A phenylalanine flanked by a threonine and a cysteine marked the binding site on the ferredoxin-type protein NapF, a surface made mostly of loops. The binder was a nanobody (VHH), numbered here sequentially along its chain rather than by an antibody scheme.

Target sequence: MVLSRRAFFTGQRNAVTGAIALPWWRHQAGCDGCGHCVTACETQIVQLRAGAFPQLDFQRGECTFCAACVDACPQPLFHPREQRPWQQRIRISHHCLSFQGVDCRSCQESCAQQAIVFRLTAHGIAQPETTPQHCTGCGACIAPCPVSATGLHHEPE

Starting nanobody: QVQLVESGGGLVQTGGSLRLSCAASGRTSSYYPTGWFRQAPGKEREFVSSINSIFDLIFYANSVKGRFTISRDNAKNTVYLQMNSLKAEDTAVYYCAAGGNYRPGEDKESDYAYWGQGTQVTVSS

The predicted pose of the binder on its target:
């Protein structure tokens, strides 16, 4: 089991999933733990623990991609803001209540990008369909899900 | 913080073309989603098109799809709306709008924090 978000000793191998770095993060050494990114975050989702790189907690809110964390960092730890912030895309697990026959649309209602659309089935319970190419990875759909079926997955181009 | 200035409106015949420009100034706005809305006399303002260059997201209202093209010149901090095959029902005041962050905007006015003054487009037969 992984002990920290910086991954054990030799890098981030087999790390516990769900650790989301900041948008545009380079994943390299140099963070001194100053906390400027935590203070700068408009939605207060950045967390910084000793010995770890800054990470996002989408239970507290969403990323608005304002780049305030990038601007606040005194170290060269971020890619240019003109680049795509990350390759994170929505994935909905089998725990979704709609796959269990319970009507729920919370994630669709939270998605501003129409990356989650519910299609009515023959049995009357609409089920989610995702359009990953519309997804920005903002995390807005994560906290509203009552069973934590929504999450972000790194999608290669 | 962000100021938007539209230009390129005017009078044009049915079937003609116009290109609208939306020049942004203020905070770095090259990352903000930008949209076009329009309001015909006596009607509610309606979505036309939006662009978010960071995520490669472009949206069009069904009424303009295939006729209008939105684009962005990041060096000039300007968004363009190329309007081809114009119809009388395209007559409206066209407004440029920009989001206050990178939150990808689409057809909801509430997602856009900054608005221009509008430019008149009149399509005559």
């Amino acid at each position: 089991m992984v002990l920290s978000r910086r991954a054990f000793f030799t890098g981030q191998r087999n790390a516990v999933t769900g650790a989301i770095a900041l948008p545009w993060w380079r994943h390299q050494a140099g963070c001194d733990g100053c906390g400027h990114c935590v203070t700068a975050c408009e939605t207060q989702i950045v967390q910084l623990r000793a010995g770890a790189f800054p990470q996002l907690d989408f239970q507290r809110g969403e990323c608005t991609f304002c780049a305030a964390c990038v601007d606040a960092c005194p170290q060269p730890l971020f890619h240019p803001r003109e680049q795509r912030p990350w390759q994170q895309r929505i994935r909905i697990s089998h725990h979704c209540l709609s796959f269990q026959g319970v009507d729920c649309r919370s994630c669709q209602e939270s998605c501003a990008q129409q990356a989650i659309v519910f299609r009515l089935t023959a049995h009357g319970i609409a089920q989610p369909e995702t359009t990953p190419q519309h997804c920005t990875g903002c995390g807005a759909c994560i906290a509203p899900c009552p069973v934590s079926a929504t999450g972000l997955h790194h999608e290669p181009e | 913080q962000v100021q938007l200035v539209e230009s390129g409106g005017g009078l044009v015949q049915t079937g003609g073309s116009l290109r609208l420009s939306c020049a942004a100034s203020g905070r770095t706005s090259s990352y903000y989603p930008t949209g076009w809305f329009r309001q015909a006399p006596g009607k509610e303002r309606e979505f036309v098109s939006s662009i978010n260059s960071i995520f490669d997201l472009i949206f069009y209202a069904n009424s303009v799809k295939g006729r209008f093209t939105i684009s962005r010149d990041n060096a000039k901090n300007t968004v363009y709306l190329q309007m081809n095959s114009l119809k009388a029902e395209d007559t409206a005041v066209y407004y440029c709008a920009a989001g206050g962050n990178y939150r990808p905007g689409e057809d909801k006015e509430s997602d856009y924090a900054y608005w221009g003054q509008g430019t008149q487009v009149t399509v005559s037969s």

All structures and binding outcomes below were computed, and none was measured.

At the start, that phenylalanine, NapF F65, touched the binder's F55 in CDR2 and Y102 in CDR3. CDR2 also met target E82, P85, H134 and T136, while CDR3 reached target W24, the loop around T64 and the stretch from A112 to Q114. In CDR1, Y31 rested against target R81 and E82. Each step mutated the incumbent, the best design so far, and was compared with it.

## Step 1: E106Y

E106Y ranked higher and was carried forward. The CDR3 glutamate had rested against target A112 and hydrogen bonded to Q114. Tyrosine gave up the A112 contact but kept the bond and added packing against Q114, while binder R103 gained contact with target T64. An aromatic ring with a polar tip may suit this uncharged stretch better than a carboxylate.

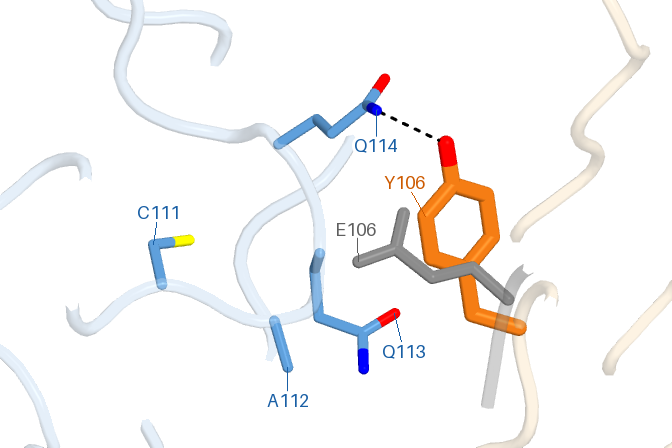
E106Y beside target A112, Q113 and Q114, with the old side chain gray, the new one orange and target residues blue. Throughout, dashed lines are the polar contacts of just the one model drawn; a bond that most other predictions lack is treated as absent in the text.

## Step 2: F55I

F55I was predicted to destabilize the complex severely. The CDR2 phenylalanine had lain against target F65, P85 and T136, with a backbone hydrogen bond to R84. The variant could not be placed reliably, perhaps because a shorter, branched side chain cannot span the surface that a flat ring covers.

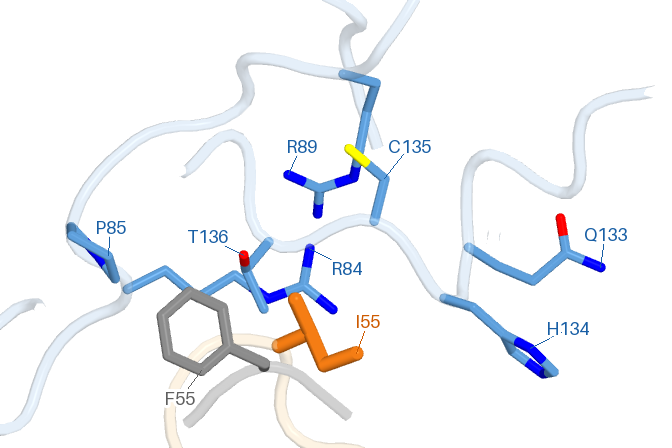
F55I among target R84, P85, H134 and T136.

## Step 3: S53W+G100K+R103N

S53W+G100K+R103N was expected to enhance affinity and became the incumbent. Binder positions 53 and 100 had no persistent target contact before or after. Where R103 had leaned on target T64, asparagine sat against F65 and T136 and hydrogen bonded to Q113 and T136, although binder P104 lost its T136 contact. A short amide can both donate and accept hydrogen bonds, which plausibly suits this spot, but its contribution was not isolated.

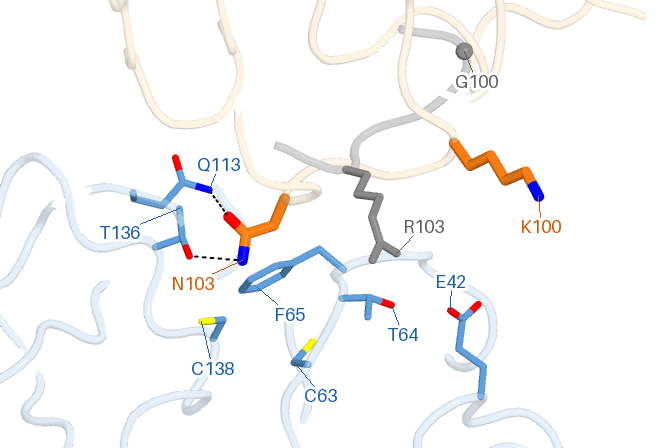
R103N and G100K with target T64, F65, Q113 and T136.

## Step 4: I54E

With I54E, the design ranked far lower. The CDR2 isoleucine had touched target P85, and the variant had no dependable binding geometry. Glutamate is a poor partner for a nonpolar proline ring, and its charge may also have been repelled by nearby target E82.

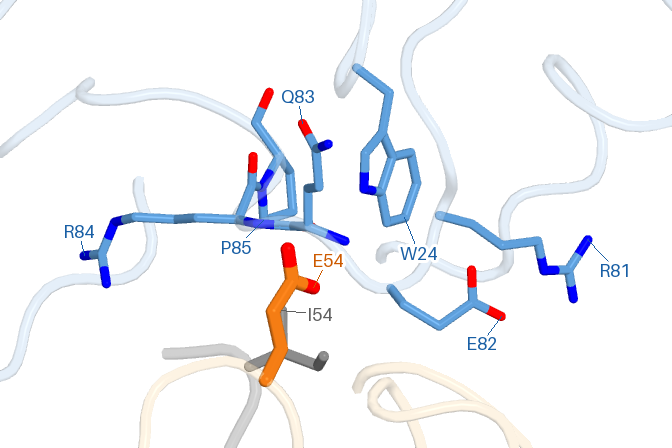
I54E overlaid on the incumbent's pose, near target E82, R84 and P85.

## Step 5: F55D

F55D was computed to be highly unfavorable. In this incumbent the ring contacted target F65, R84, P85 and T136, whereas aspartate yielded no credible pose. It probably offered too little nonpolar surface, along with a charge that is costly to remove from water.

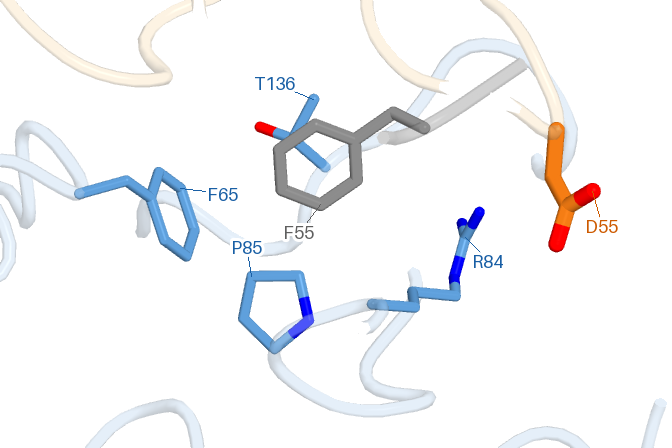
F55D overlaid on the incumbent's pose, with target F65, R84, P85 and T136.

## Step 6: F55Y

F55Y was expected to reduce affinity sharply. Tyrosine preserved the ring that had fitted among target F65, R84, P85 and T136, yet the binder's placement became uncertain. With only a hydroxyl added, this suggested little tolerance for extra length or polarity at the ring's tip.

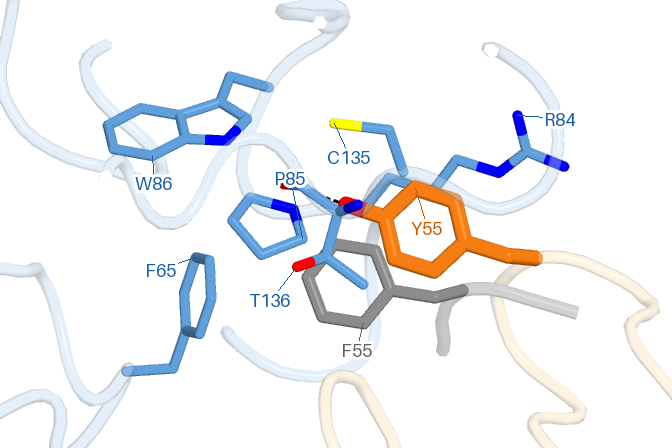
F55Y surrounded by target F65, P85, W86 and T136.

## Step 7: I54G+K100R+Y106W

I54G+K100R+Y106W ranked far below the incumbent and gave no trustworthy pose. Glycine removed the side chain that had touched target P85, and tryptophan replaced a tyrosine that had lain along target Q113 and Q114, hydrogen bonding to the latter. Binder K100 had made no lasting contact. Either interface change could have mattered, but the mutations were not separated.

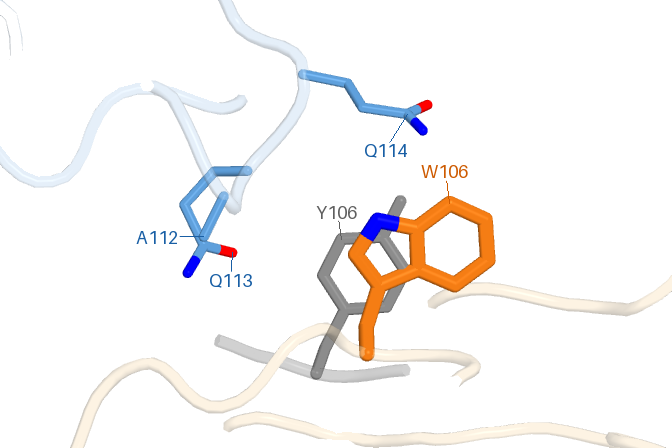
Y106W next to target A112, Q113 and Q114.

## Step 8: S29I

S29I was predicted to stabilize the complex greatly and was kept. Neither residue at this CDR1 position made sustained contact with NapF, so direct contacts did not explain the gain. In CDR3, however, N101 gained a hydrogen bond to the backbone of target T64, and Y102 gained a backbone-to-backbone bond with F65 and contact with A67. Isoleucine may have helped to organize the binder's own loops.

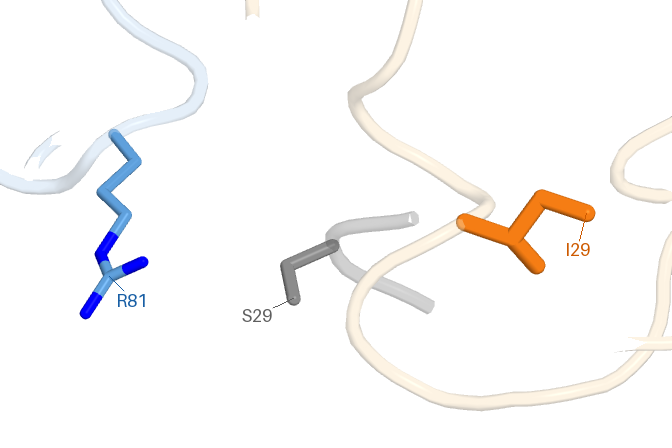
S29I shown with target R81.

## Step 9: I54V+L57G+Y102H

I54V+L57G+Y102H was computed to be strongly unfavorable. Valine kept target P85 but lost E82, glycine gave up H134, and histidine retained W24 and F65 while losing A67, R81 and the backbone bond with F65. Binder F55 also lost its packing against target R84, and N101 its bond to T64. Every substitution shrank a side chain, so the cost may have been cumulative.

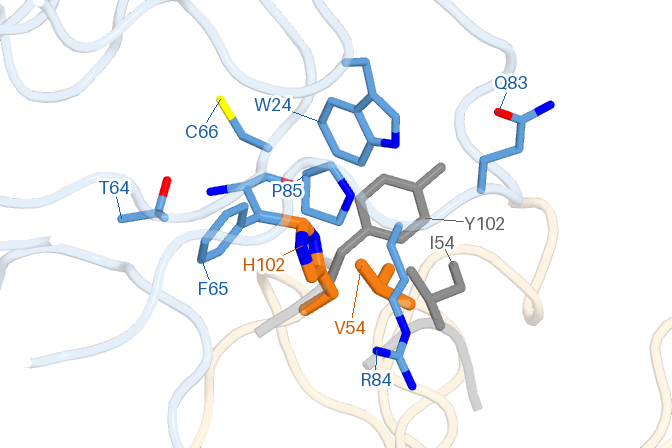
Y102H and I54V with target W24, F65, R84 and P85.

## Step 10: F55N+N103W+Y106L

For F55N+N103W+Y106L, a large reduction in affinity was expected, and no reliable complex emerged. The mutations removed the ring beside target F65 and P85, put a bulky indole where an amide had bonded to Q113 and T136, and left a side chain unable to hydrogen bond to Q114. Earlier results at binder position 55 made F55N a suspect without isolating it.

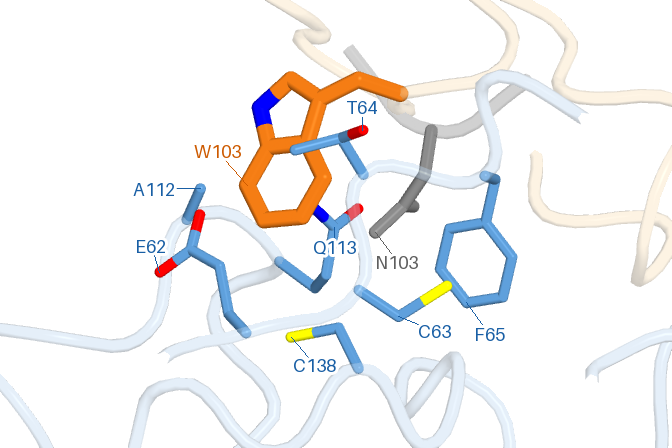
N103W among target E62, T64, F65 and Q113.

## Step 11: I54E+D56E+Y102F

I54E+D56E+Y102F ranked much lower, with its binding mode unresolved. In the incumbent, I54 touched target E82 and P85, D56 formed a salt bridge with R84, and Y102 lay against W24, F65, A67 and R81. I54E alone had behaved similarly in step 4 and may have been sufficient here, so little could be learned about the conservative changes.

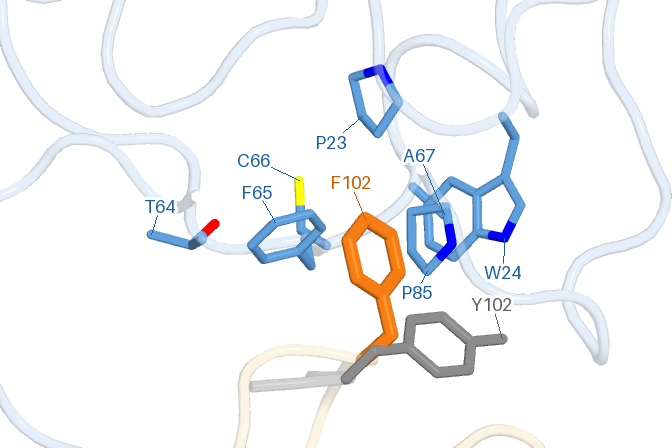
Y102F overlaid on the incumbent's pose, near target W24, F65 and A67.

## Step 12: P104H

P104H was predicted to destabilize the complex markedly. The CDR3 proline's backbone had hydrogen bonded to target Q113. Histidine instead bonded to E62 and touched A112, while binder N103 picked up a backbone bond to Q113. Elsewhere, binder I54 and F59 lost contact with target E82 and Q113, respectively, and N101 lost its bond to T64. Proline's rigidity may have held a loop shape on which the wider interface depended.

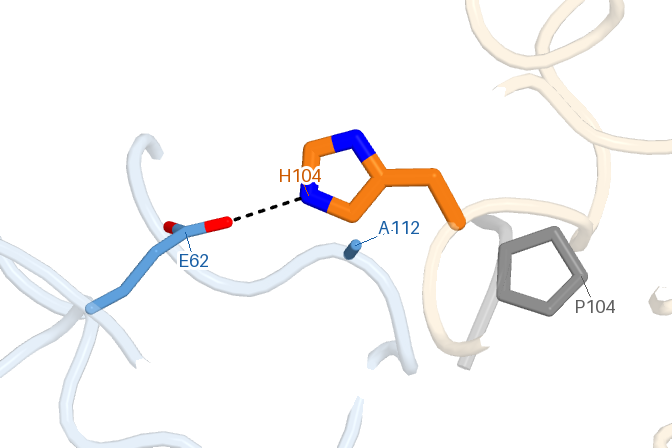
P104H with target E62 and A112.

## Step 13: F55Y+Y102W+N103Y

F55Y+Y102W+N103Y was computed to be very unfavorable, and the variant could not be positioned with confidence. All the original residues had touched target F65, and each replacement was larger. Crowding was a plausible cause, although F55Y had already carried a large predicted cost by itself.

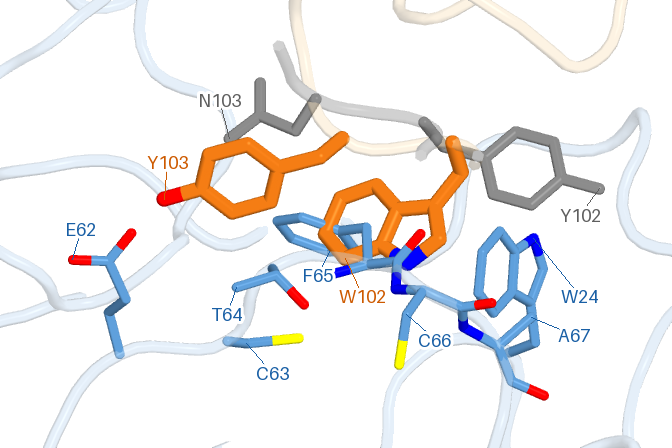
Y102W and N103Y overlaid on the incumbent's pose, with target W24, T64 and F65.

## Step 14: Y31S+I54P+Y102F

Y31S+I54P+Y102F ranked lower. Serine only grazed target E82, where tyrosine had rested, and proline merely skimmed R81 through P85. Phenylalanine kept target W24, F65, R81 and the backbone bond with F65 but lost A67, and binder Y106 lost its backbone bond with target A112. The hydroxyl of Y102 thus seemed unnecessary for most of its contacts, though no single mutation could be blamed or cleared.

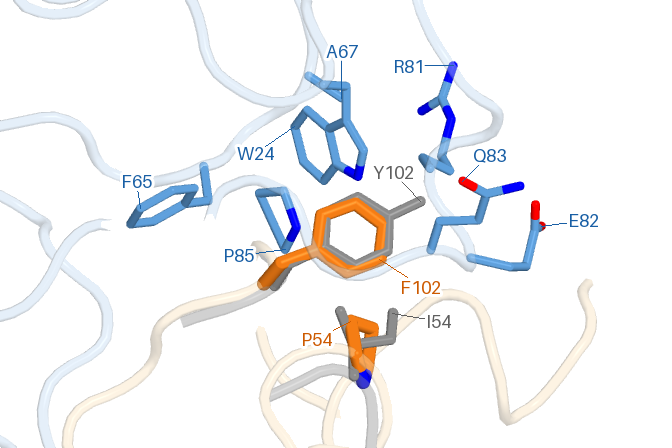
Y102F and I54P with target W24, F65, E82 and P85.

## Step 15: F55Y

F55Y, now on a background containing I29, was again expected to reduce affinity steeply. This time there was a pose to inspect. Tyrosine touched target P85 and T136 and hydrogen bonded to the T136 backbone, but lost F65 and all contact with R84. Binder I54 shifted from target P85 to R84. Accommodating the hydroxyl apparently displaced the ring, at a cost the new bond did not repay.

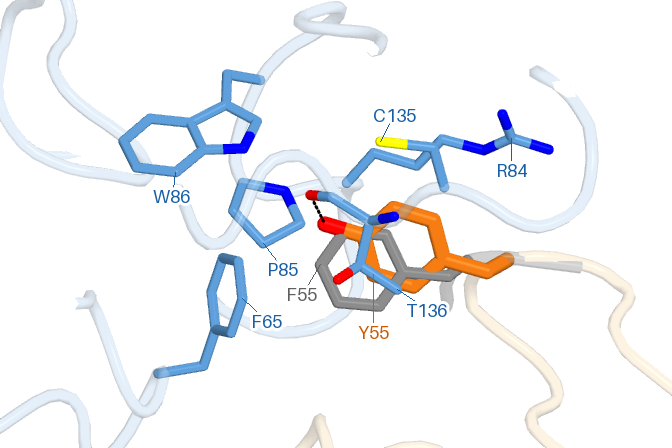
F55Y beside target F65, R84, P85 and T136.

## Step 16: G105N

G105N ranked far lower. The CDR3 glycine had only brushed target A112 and Q113. Asparagine made firmer contact with A112, and binder L57 reached Q113. However, binder F59 lost target H134, Y102 lost A67, and Y106 lost its backbone bond with A112. Glycine may have allowed a turn or a close approach that a side chain disturbed.

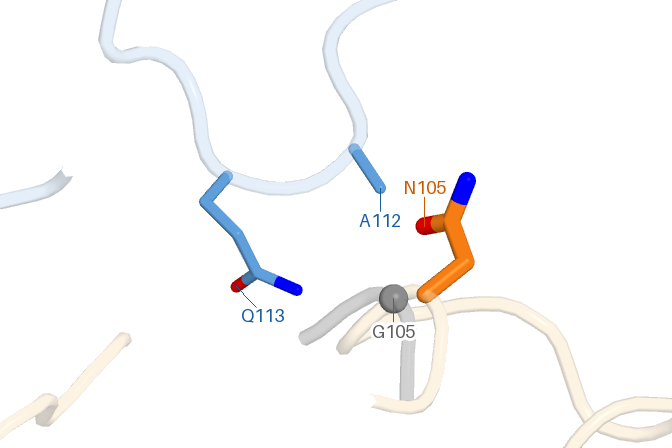
G105N next to target A112 and Q113.

## Step 17: I54Q

I54Q was predicted to destabilize the complex substantially. Glutamine traded isoleucine's packing against target E82 and P85 for a hydrogen bond to the R81 backbone, and binder N101 lost its bond to target T64. Since glutamine is neutral, lost nonpolar contact offered a better shared explanation for I54Q and I54E than charge alone.

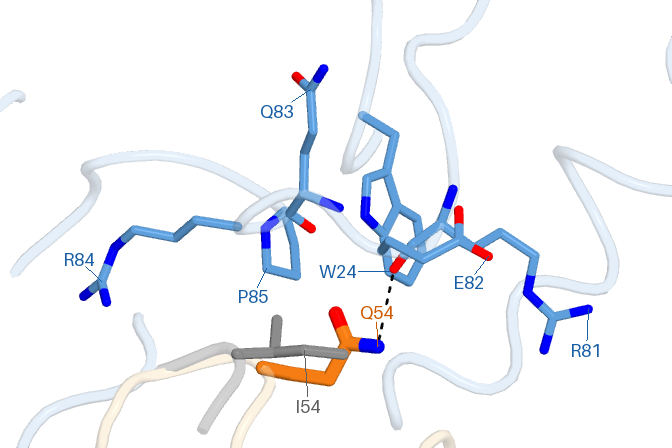
I54Q among target R81, E82 and P85.

## Step 18: Y31D+F59L+G105Y

Y31D+F59L+G105Y was computed to be deeply unfavorable and left no convincing bound arrangement. An acid replaced the ring beside target E82, leucine replaced the ring against Q113 and H134, and a large side chain took glycine's place near A112. Repulsion, lost packing and crowding were all possible, and this step could not distinguish them.

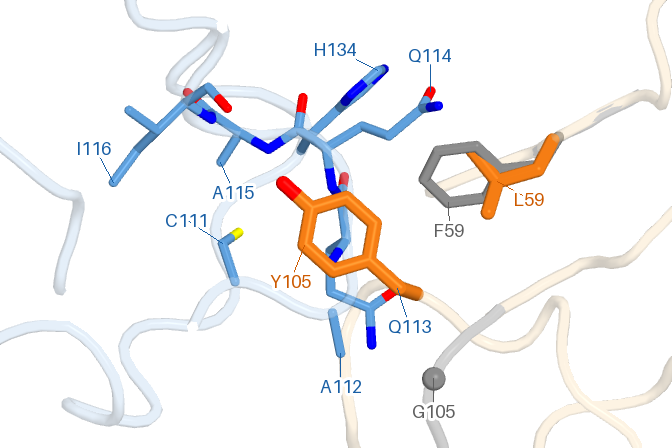
G105Y and F59L overlaid on the incumbent's pose, with target A112, Q113 and H134.

## The final design

The best design was the incumbent from step 8, carrying S29I+S53W+G100K+R103N+E106Y. It ranked far higher than the start, and its interface was predicted with confidence.

Final nanobody: QVQLVESGGGLVQTGGSLRLSCAASGRTISYYPTGWFRQAPGKEREFVSSINWIFDLIFYANSVKGRFTISRDNAKNTVYLQMNSLKAEDTAVYYCAAGKNYNPGYDKESDYAYWGQGTQVTVSS

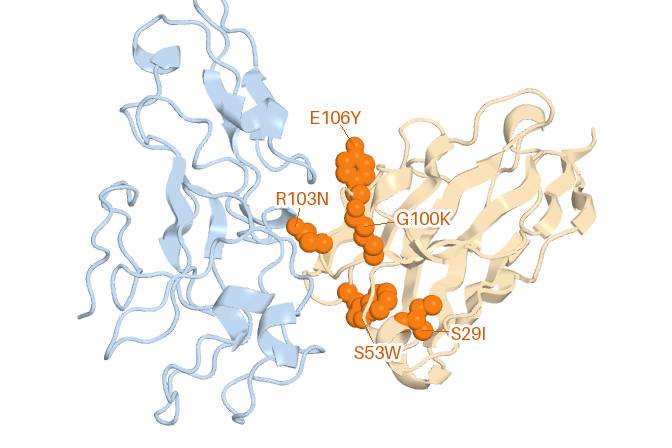
The whole final complex, with NapF pale blue, the nanobody pale orange and side chains that differ from the start as orange spheres.

Against NapF, the predictions favored a binder that met target F65 with both CDR2 and CDR3. In CDR2, that meant phenylalanine at 55, against target F65, R84, P85 and T136, and a nonpolar isoleucine at 54, against E82 and P85. The acidic D56 paired with target R84, and the hydrophobic L57 and F59 covered H134, though these were never varied alone.

In CDR3, the preferred pattern was tyrosine at 102 against target W24 and F65, small amides at 101 and 103 bonding to T64, Q113 and T136, proline and glycine at 104 and 105, and tyrosine at 106 against Q114. Of these, only positions 104 to 106 were tested singly. Isoleucine at 29 was strongly favored, probably through an indirect effect.

The predictions argued against replacing F55, even with tyrosine, making position 54 polar, or disturbing the proline and glycine pair. New hydrogen bonds at 54, 55 and 104 did not compensate for the packing and backbone contacts lost alongside them.